The target is the glycosyl hydrolase family 98 putative carbohydrate-binding module domain-containing protein from Cyanophyceae, or possibly one domain of it.

Target sequence: MQKSILQAAILSISLVTMGASPLQAQTQVSLVQAKCVSSGLGTFRQVPLDVAISKAVYTSPFYLGAGTVSAAVTCKIRNDDDRPLFQTLRLGVGMRDNNPNSPPVTVNFYVDGDKTETKTISPGNKELLALDVSKATNVTLEAVCSSQSTYCDRVYFFNTILEPLVATTPPK

Starting minibinder: NEQIKKIKAKIRDEILEALDREKAYLILQIRKNAEEIGGKLALKLMQLVAKIFDTPLDIVQYIYN

The two are predicted to dock like this:
């Protein structure tokens, strides 16, 4: 009886267990928990929205709107002490299906000011990325409109997850 | 209650999308006329437009909440 209740609780937490000690207490953290500061003439909005991209629905916690220029956001992912907290930033980035006439948007990813990835995204398309942030204090996301005279639609970010520096064993 | 939250989110997004488009249009017009306006003034005007449109509006926050 006690073992069954404990096993159900472990499965509910599910978080946990099966004979292995936790190696790290940290859990996955959403990028939106970080202190994020926008820059440039475009738009950063942290507004939860459901969007359809490639005929799939995503909940996007924030977007960058380059407009006819560019938009950027910089997020601090290290606390005031100097210990690294995270190994990997995973995210999806895409343009919604319902504005097919938008020019493509180039999305640049910077880790402590160094560009580590660049993706050009067309309406209705998405990219999934994993960035090495194991030594990073800041991550910058930048959307650049491919046109100087035509409005570029928003670029939506989703599944924005900071994974801990030491992988934790999933609970059983 | 869930339907009300979805309606609020839709209205909020429509307002924000309209604001984003107006912002981009004004910035584009200032940029197209930068030589006539003067480069320093044009840049300051674009920055002012961006700041105004990025400031949360009371009505948008009311609808959002």
């Amino acid at each position: 009886m006690q073992k069954s209740i404990l096993q159900a609780a472990i499965l509910s937490i599910s978080l946990v267990t099966m004979g292995a000690s936790p190696l790290q207490a940290q859990t996955q953290v959403s990028l939106v928990q970080a202190k994020c500061v926008s820059s440039g003439l475009g738009t950063f909005r942290q507004v939860p929205l459901d969007v359809a991209i490639s005929k799939a629905v995503y909940t996007s916690p924030f977007y960058l709107g380059a407009g006819t220029v560019s938009a950027a956001v910089t997020c601090k992912i290290r606390n005031d002490d100097d210990r690294p907290l995270f190994q990997t930033l995973r995210l999806g980035v895409g343009m919604r299906d319902n504005n097919p006439n938008s020019p493509p948007v180039t999305v640049n990813f910077y880790v402590d000011g160094d560009k580590t990835e660049t993706k050009t995204i067309s309406p209705g398309n998405k990219e999934l990325l994993a960035l090495d942030v194991s030594k990073a204090t800041n991550v910058t996301l930048e959307a650049v409109c491919s046109s100087q005279s035509t409005y570029c639609d928003r670029v939506y970010f989703f599944n924005t997850i900071l994974e801990p520096l030491v992988a934790t064993t999933p609970p059983k | 209650n869930e339907q009300i939250k979805k309606i609020k989110a839709k209205i909020r997004d429509e307002i924000l999308e309209a604001l984003d488009r107006e912002k981009a249009y004004l910035i584009l017009q200032i940029r197209k006329n930068a030589e006539e306006i003067g480069g320093k003034l044009a840049l300051k005007l674009m920055q002012l437009v961006a700041k105004i449109f990025d400031t949360p509006l009371d009505i948008v926050q009311y609808i959002y909440n």

Every structure and outcome described here was computed, and none was measured.

## Mutant 1: M46K and F53W

The starting design served as the first template, and both edits fell in its second helix. M46 had rested against target L41, while F53 had made a backbone hydrogen bond with target R45.

The mutant ranked worse. K46 still reached L41, but W53 found no stable partner, and the binder's first helix lost hydrogen bonds to target T43 and Y63. The helices may have shifted on the target, though either edit could have been responsible.

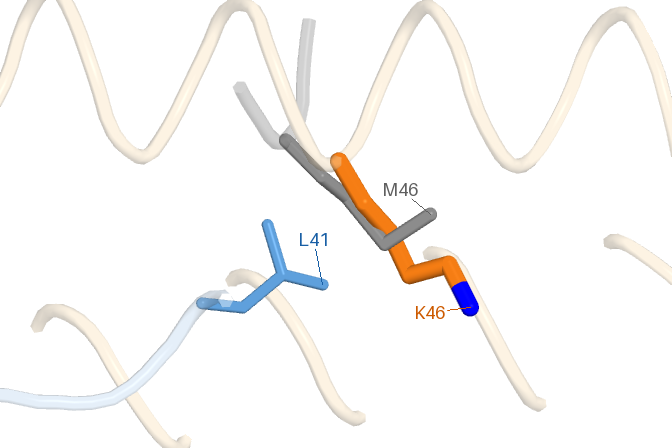
M46K near target L41, with the old side chain gray, the new one orange and target residues blue, as in all the close-ups. These views use one predicted model apiece and draw its polar contacts as dashes; only those that persist from model to model count as bonds in the text.

## Mutant 2: D20P and K23R

In the first helix, D20 had formed salt bridges with target R45 and R154 and a hydrogen bond with Y63. K23 had hydrogen-bonded to target T43 and the backbone of L41 and G42.

Predicted binding was greatly reduced, and the binder could not be placed reliably. Proline removes the acid and disrupts a helix, making it the likelier cause, but the edits were not separated.

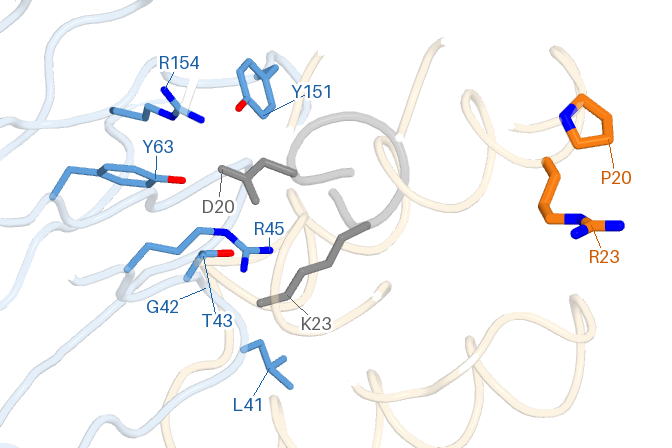
D20P and K23R laid onto the template's pose, near target G42, T43, R45, Y63 and R154.

## Mutant 3: D13Y

Binder D13, in the first helix, had lain against target L49 and paired with the positive charge of R154.

This mutant was far inferior by the score, and its position on the target was uncertain. Losing the salt bridge and adding a bulky ring could both have contributed.

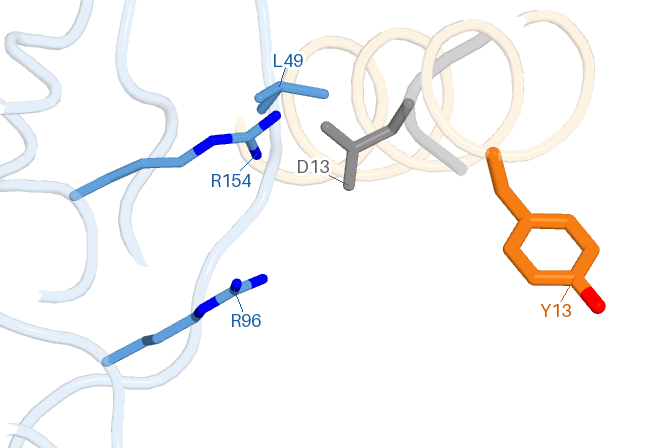
D13Y laid onto the template's pose, beside target L49, R96 and R154.

## Mutant 4: D13Q

The same aspartate, with its contacts to target L49 and R154, was replaced by a neutral amide.

The modelled interface deteriorated, though less than with tyrosine. Q13 kept the L49 contact but could not form the salt bridge. The negative charge therefore seemed to matter in its own right.

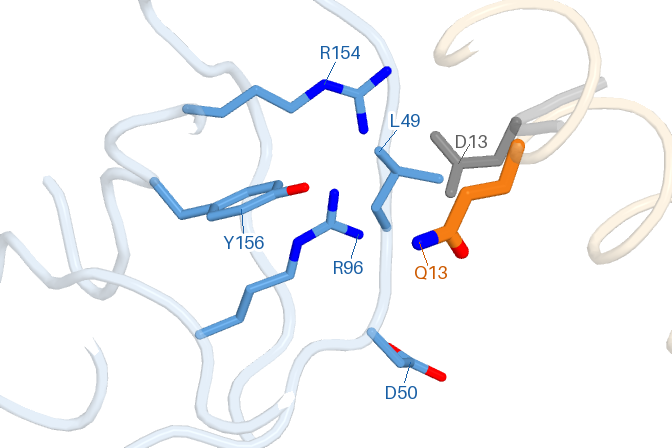
D13Q among target L49, R96 and R154.

## Mutant 5: L16Q and D20E

Binder L16 had packed against target R45 and V47. One helical turn away, D20 had engaged target R45, R154 and Y63.

The pair ranked better and became the template. E20 gave up R45 but kept the R154 salt bridge and Y63 hydrogen bond, and it now lay against T43 and Y63. Q16 touched only R45. Farther along, the backbone of binder A24 gained a hydrogen bond with target T68. The longer acid may have let the helix settle more comfortably, although neither edit was tested alone.

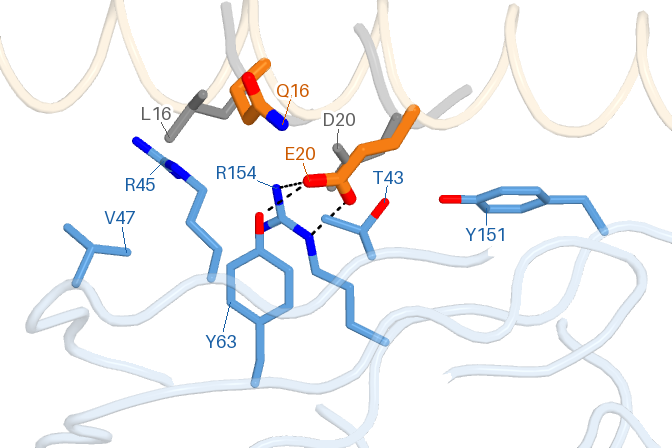
L16Q and D20E facing target T43, R45, V47, Y63 and R154.

## Mutant 6: A24V and L28M

Binder A24 had sat against target G67 and Y151, with its backbone bonded to T68. L28 had touched target T68 and S149.

Predicted binding was reduced. V24 packed against G67, T68 and Y151 without the hydrogen bond, and M28 lost S149. Binder R31 also lost its hydrogen bonds to the backbone of target T68 and Q148. A branched valine may have held the helix away from these loops, but methionine could share the blame.

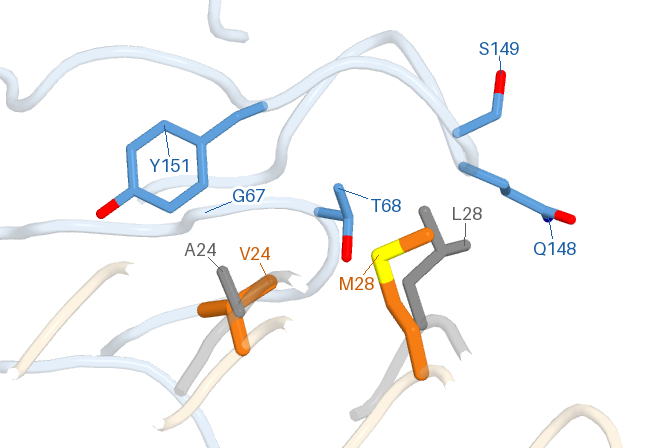
A24V and L28M beside target G67, T68, S149 and Y151.

## Mutant 7: P56L

P56, in the binder's second helix, had made no lasting contact with the target.

The modelled interface improved greatly, and this mutant became the template, carrying L16Q and D20E with it. L56 made no lasting contact either, but its neighbors did: L57 packed against target R45, and D58 formed a salt bridge with it. Binder E17 also gained a salt bridge with target R154. Proline lacks the backbone NH that a helix uses for hydrogen bonding, so removing it probably let this segment reshape and present its side chains to R45.

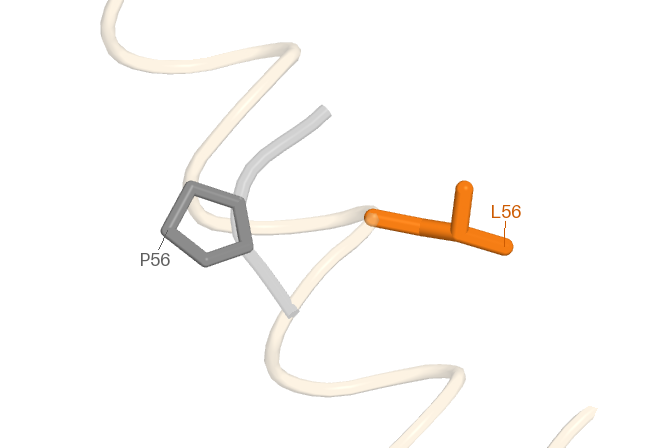
P56L, with no target residue near enough to be drawn.

## Mutant 8: L57F

The next edit replaced binder L57, which had been packing against target R45.

The result was inferior by the score. F57 lay against target T43 instead, and binder D58 lost its salt bridge with R45, which now paired with binder D13. The larger, stiffer ring apparently disturbed the arrangement around this arginine.

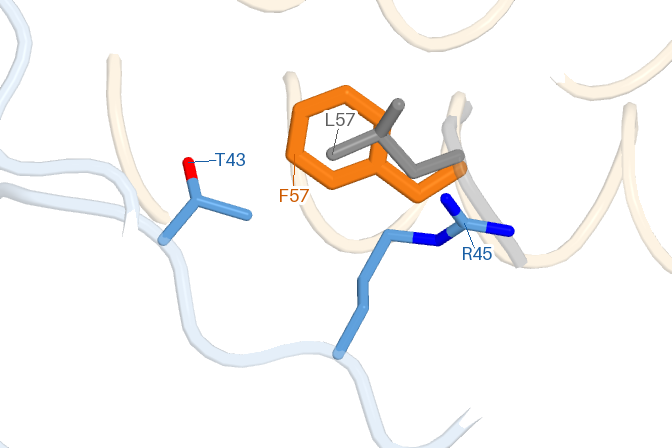
L57F near target T43 and R45.

## Mutant 9: E17D and Q61E

Binder E17 had formed salt bridges with target R96 and R154. Q61, near the end of the second helix, had only grazed target R45 and V47.

Predicted binding was essentially unchanged, so the template stayed. E61 gained a salt bridge with R45. D17 kept the one with R96 but lost the one with R154, and sat near the like charge of target D153. Either the gain and loss cancelled, or neither mattered much.

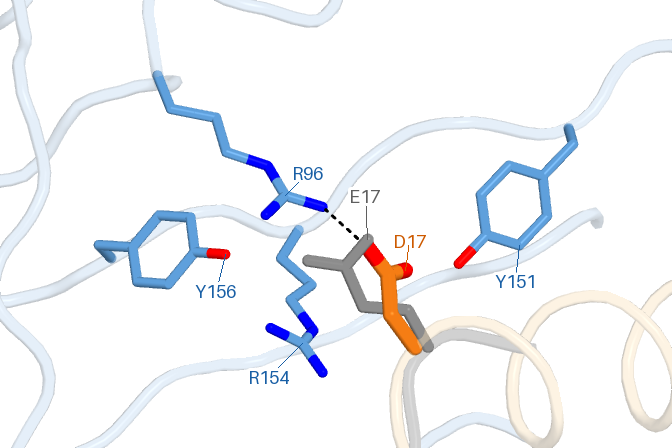
E17D beside target R96, Y151 and R154.

## Mutant 10: E17D and M46Q

The shortening of E17, the partner of target R96 and R154, was combined with an edit at M46, which had touched target L41.

The mutant ranked about level with the template and was not kept. D17 behaved as before, and Q46 still packed against L41. That contact did not appear to need methionine specifically.

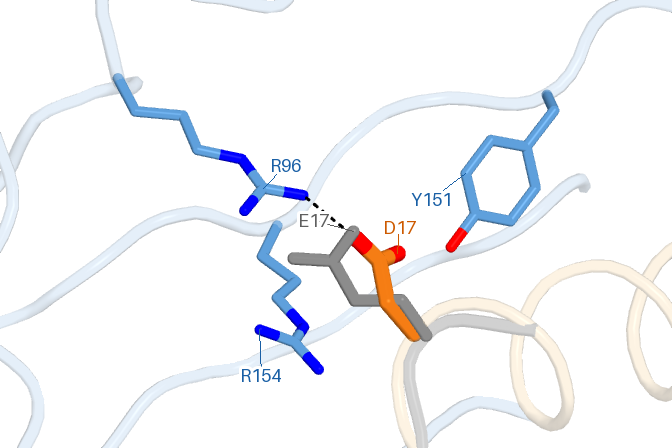
E17D near target R96, Y151 and R154, with the old binder laid onto the new pose.

## Mutant 11: E17D

Here the glutamate bridging target R96 and R154 was shortened with no accompanying edit.

Again the modelled interface held steady, and the template remained. D17 paired with R96 and still touched R154 without a salt bridge. Binder D13 and E20 already served R154 in the template, which may explain the tolerance. The result also suggested that Q61E and M46Q had each done little.

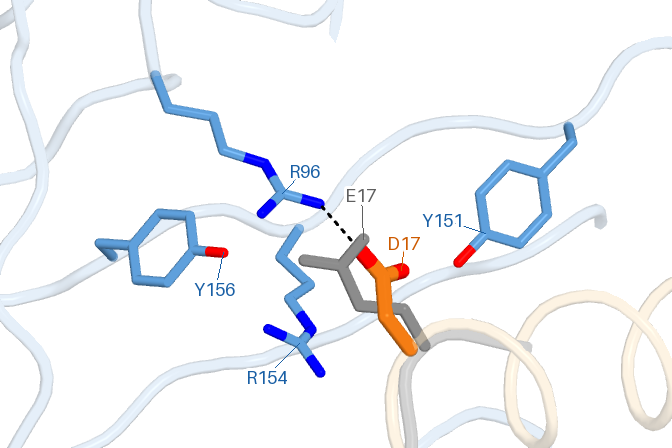
E17D on its own, facing target R96, Y151 and R154.

## Mutant 12: D54L and L57F

In the second helix, D54 had only brushed target T43 and R45, while L57 had rested on R45.

The mutant ranked far worse. Neither new side chain held a contact. The salt bridges from binder D58 to target R45 and from E17 to target R154 disappeared, as did M46's packing on target L41. Since L57F alone had cost less, D54L probably added to the damage, perhaps by removing an acid near R45.

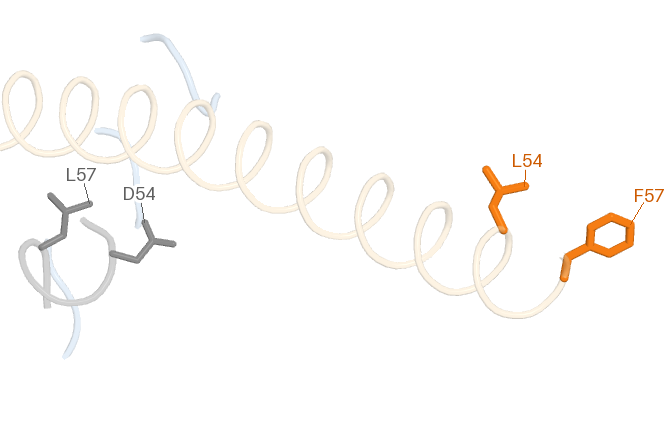
D54L and L57F with the old binder laid onto the new pose, and no target residue close enough to be drawn.

## Mutant 13: D13Y and K23S

In the template, D13 had contacted target L49 and R154, and K23 had hydrogen-bonded to target T43 and the backbone of G42.

Predicted binding fell sharply. Y13 packed against L49 and R154 and hydrogen-bonded to R96, but its salt bridge was gone, and so was that of binder E17 with R154. S23 made no stable contact, presumably being too short. D13Y had been very costly alone on the earlier template, so the share due to K23S remained unknown.

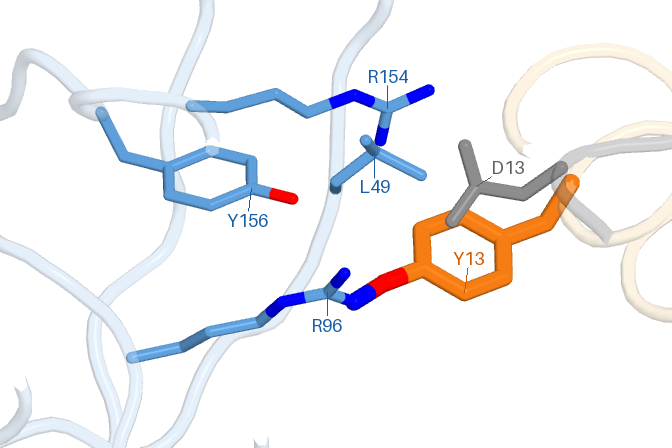
D13Y among target L49, R96 and R154.

## Mutant 14: I27L

Binder I27, in the first helix, had packed against target L41.

The edit was neither superior nor inferior by the score, and it was not carried forward. L27 kept L41 and also reached target V69. This hydrophobic patch seemed to accept either shape, with no evident reward for the added contact.

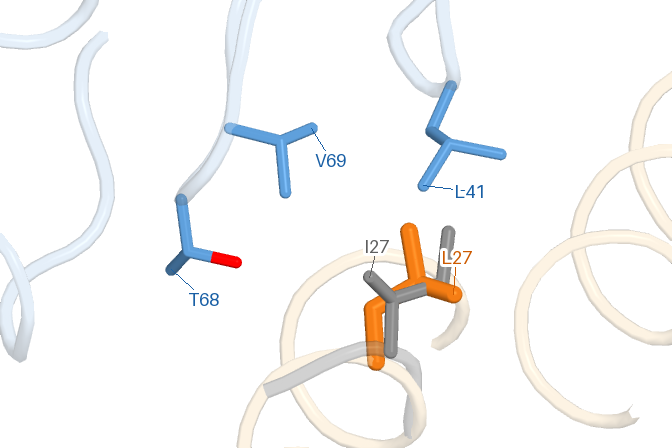
I27L beside target L41, T68 and V69.

## Mutant 15: D13E and L28F

D13 had touched target L49 and paired with R154, while L28 had lain on target T68 and S149.

The ranking hardly moved, and the template stayed. E13 kept L49 and bridged both R45 and R154, and F28 added target Q148 to the leucine's contacts. Meanwhile binder E17 lost R154 and L57 lost R45, so contacts seemed to be redistributed. Unlike glutamine and tyrosine, glutamate preserved the charge at position 13, which probably explained why it was tolerated.

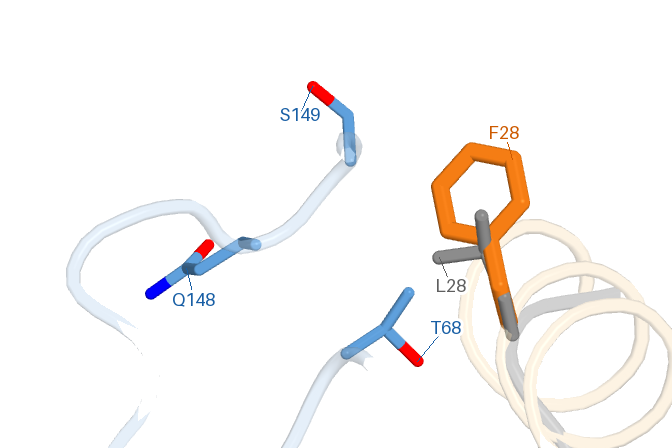
L28F against target T68, Q148 and S149.

## Mutant 16: A50D

Binder A50, in the second helix, had touched target L41.

Predicted binding stayed much the same, and the edit was dropped. D50 still packed against L41 and gained no salt bridge. Burying a charge against leucine is usually costly, so the acid may have remained partly exposed to water.

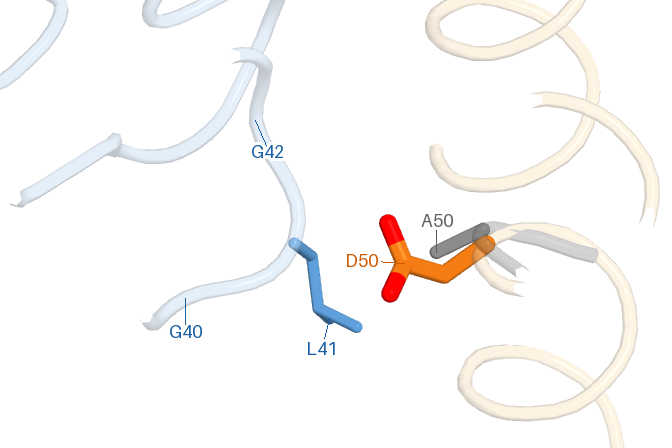
A50D near target G40, L41 and G42.

## Mutant 17: Q61E

Binder Q61, with its glancing contacts to target R45 and V47, was now edited alone.

The modelled interface neither improved nor deteriorated, leaving the template in place. E61 again formed a salt bridge with R45. That arginine already had binder D58 as a partner in the template, so another acid may have had little to add.

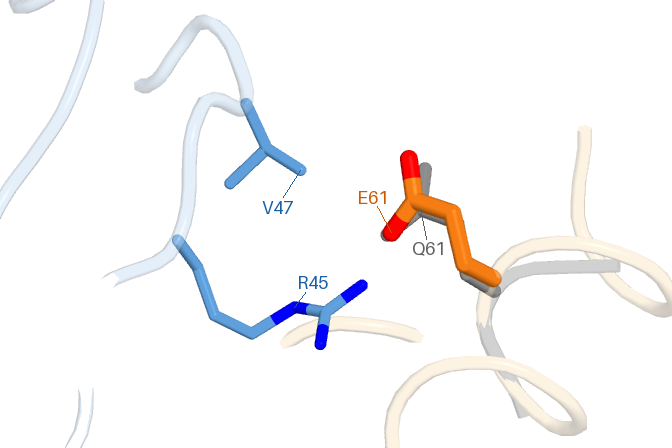
Q61E beside target R45 and V47.

## Mutant 18: E17Y and R21E

Binder E17 had bridged target R96 and R154, and R21 had packed against target Y151.

This mutant ranked about the same as the template and did not replace it. Y17 lay against target R96, Y151, D153 and R154 and hydrogen-bonded to N99 and D153, plausibly making up for the lost salt bridges. E21 still touched Y151, suggesting that this contact relied on the side chain's carbon stem more than its charge.

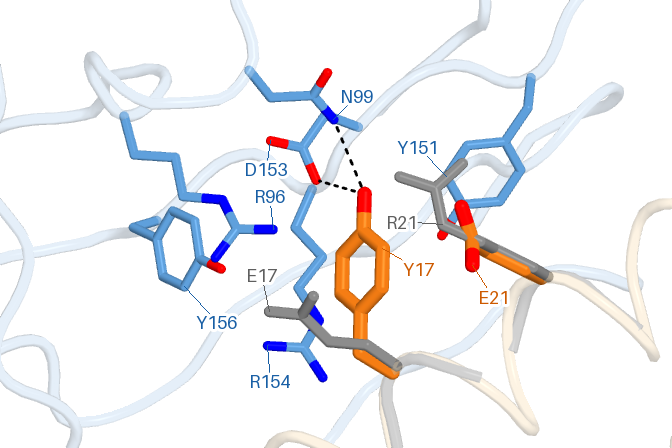
E17Y and R21E among target R96, N99, Y151, D153 and R154.

## What the predictions favor

The best design was mutant 7, which carried L16Q, D20E and P56L. It ranked far better than the start, and its interface was predicted with confidence.

Final sequence: NEQIKKIKAKIRDEIQEALEREKAYLILQIRKNAEEIGGKLALKLMQLVAKIFDTLLDIVQYIYN

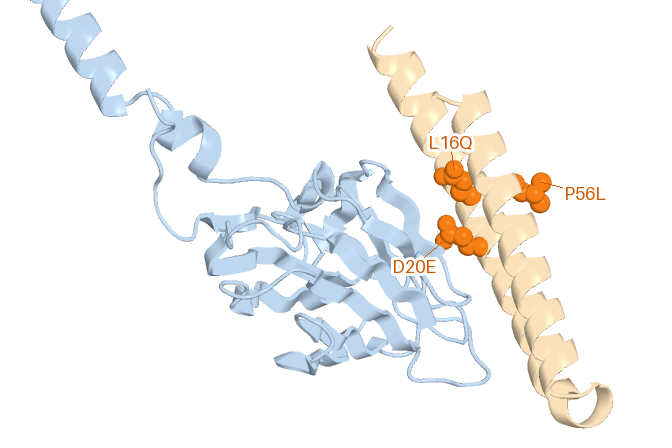
The final complex, with the target pale blue, the binder pale orange and side chains that differ from the start as orange spheres.

The predictions favored acids facing the target's arginines. Binder position 13 did best with aspartate or glutamate near R154, and the best design had glutamate at 20, engaging R154 and Y63. Position 17 was more permissive, accepting either acid or, alongside R21E, tyrosine. Target R45 was well served by binder L57 and D58, with leucine in place of proline at 56.

Along the target's loops, the favored arrangement kept a small A24 against G67 and Y151, hydrophobic side chains at 27 and 28, and K23 and R31 hydrogen-bonding to the target backbone. The evidence for A24 and K23 came only from paired edits, and R31 was never varied. Binder positions 46 and 50 tolerated some polar replacements beside target L41.

The predictions argued against removing the charge at 13, placing phenylalanine at 57 and having proline at 56 or, probably, at 20. Extra contacts, such as another acid for R45, brought no predicted gain by themselves.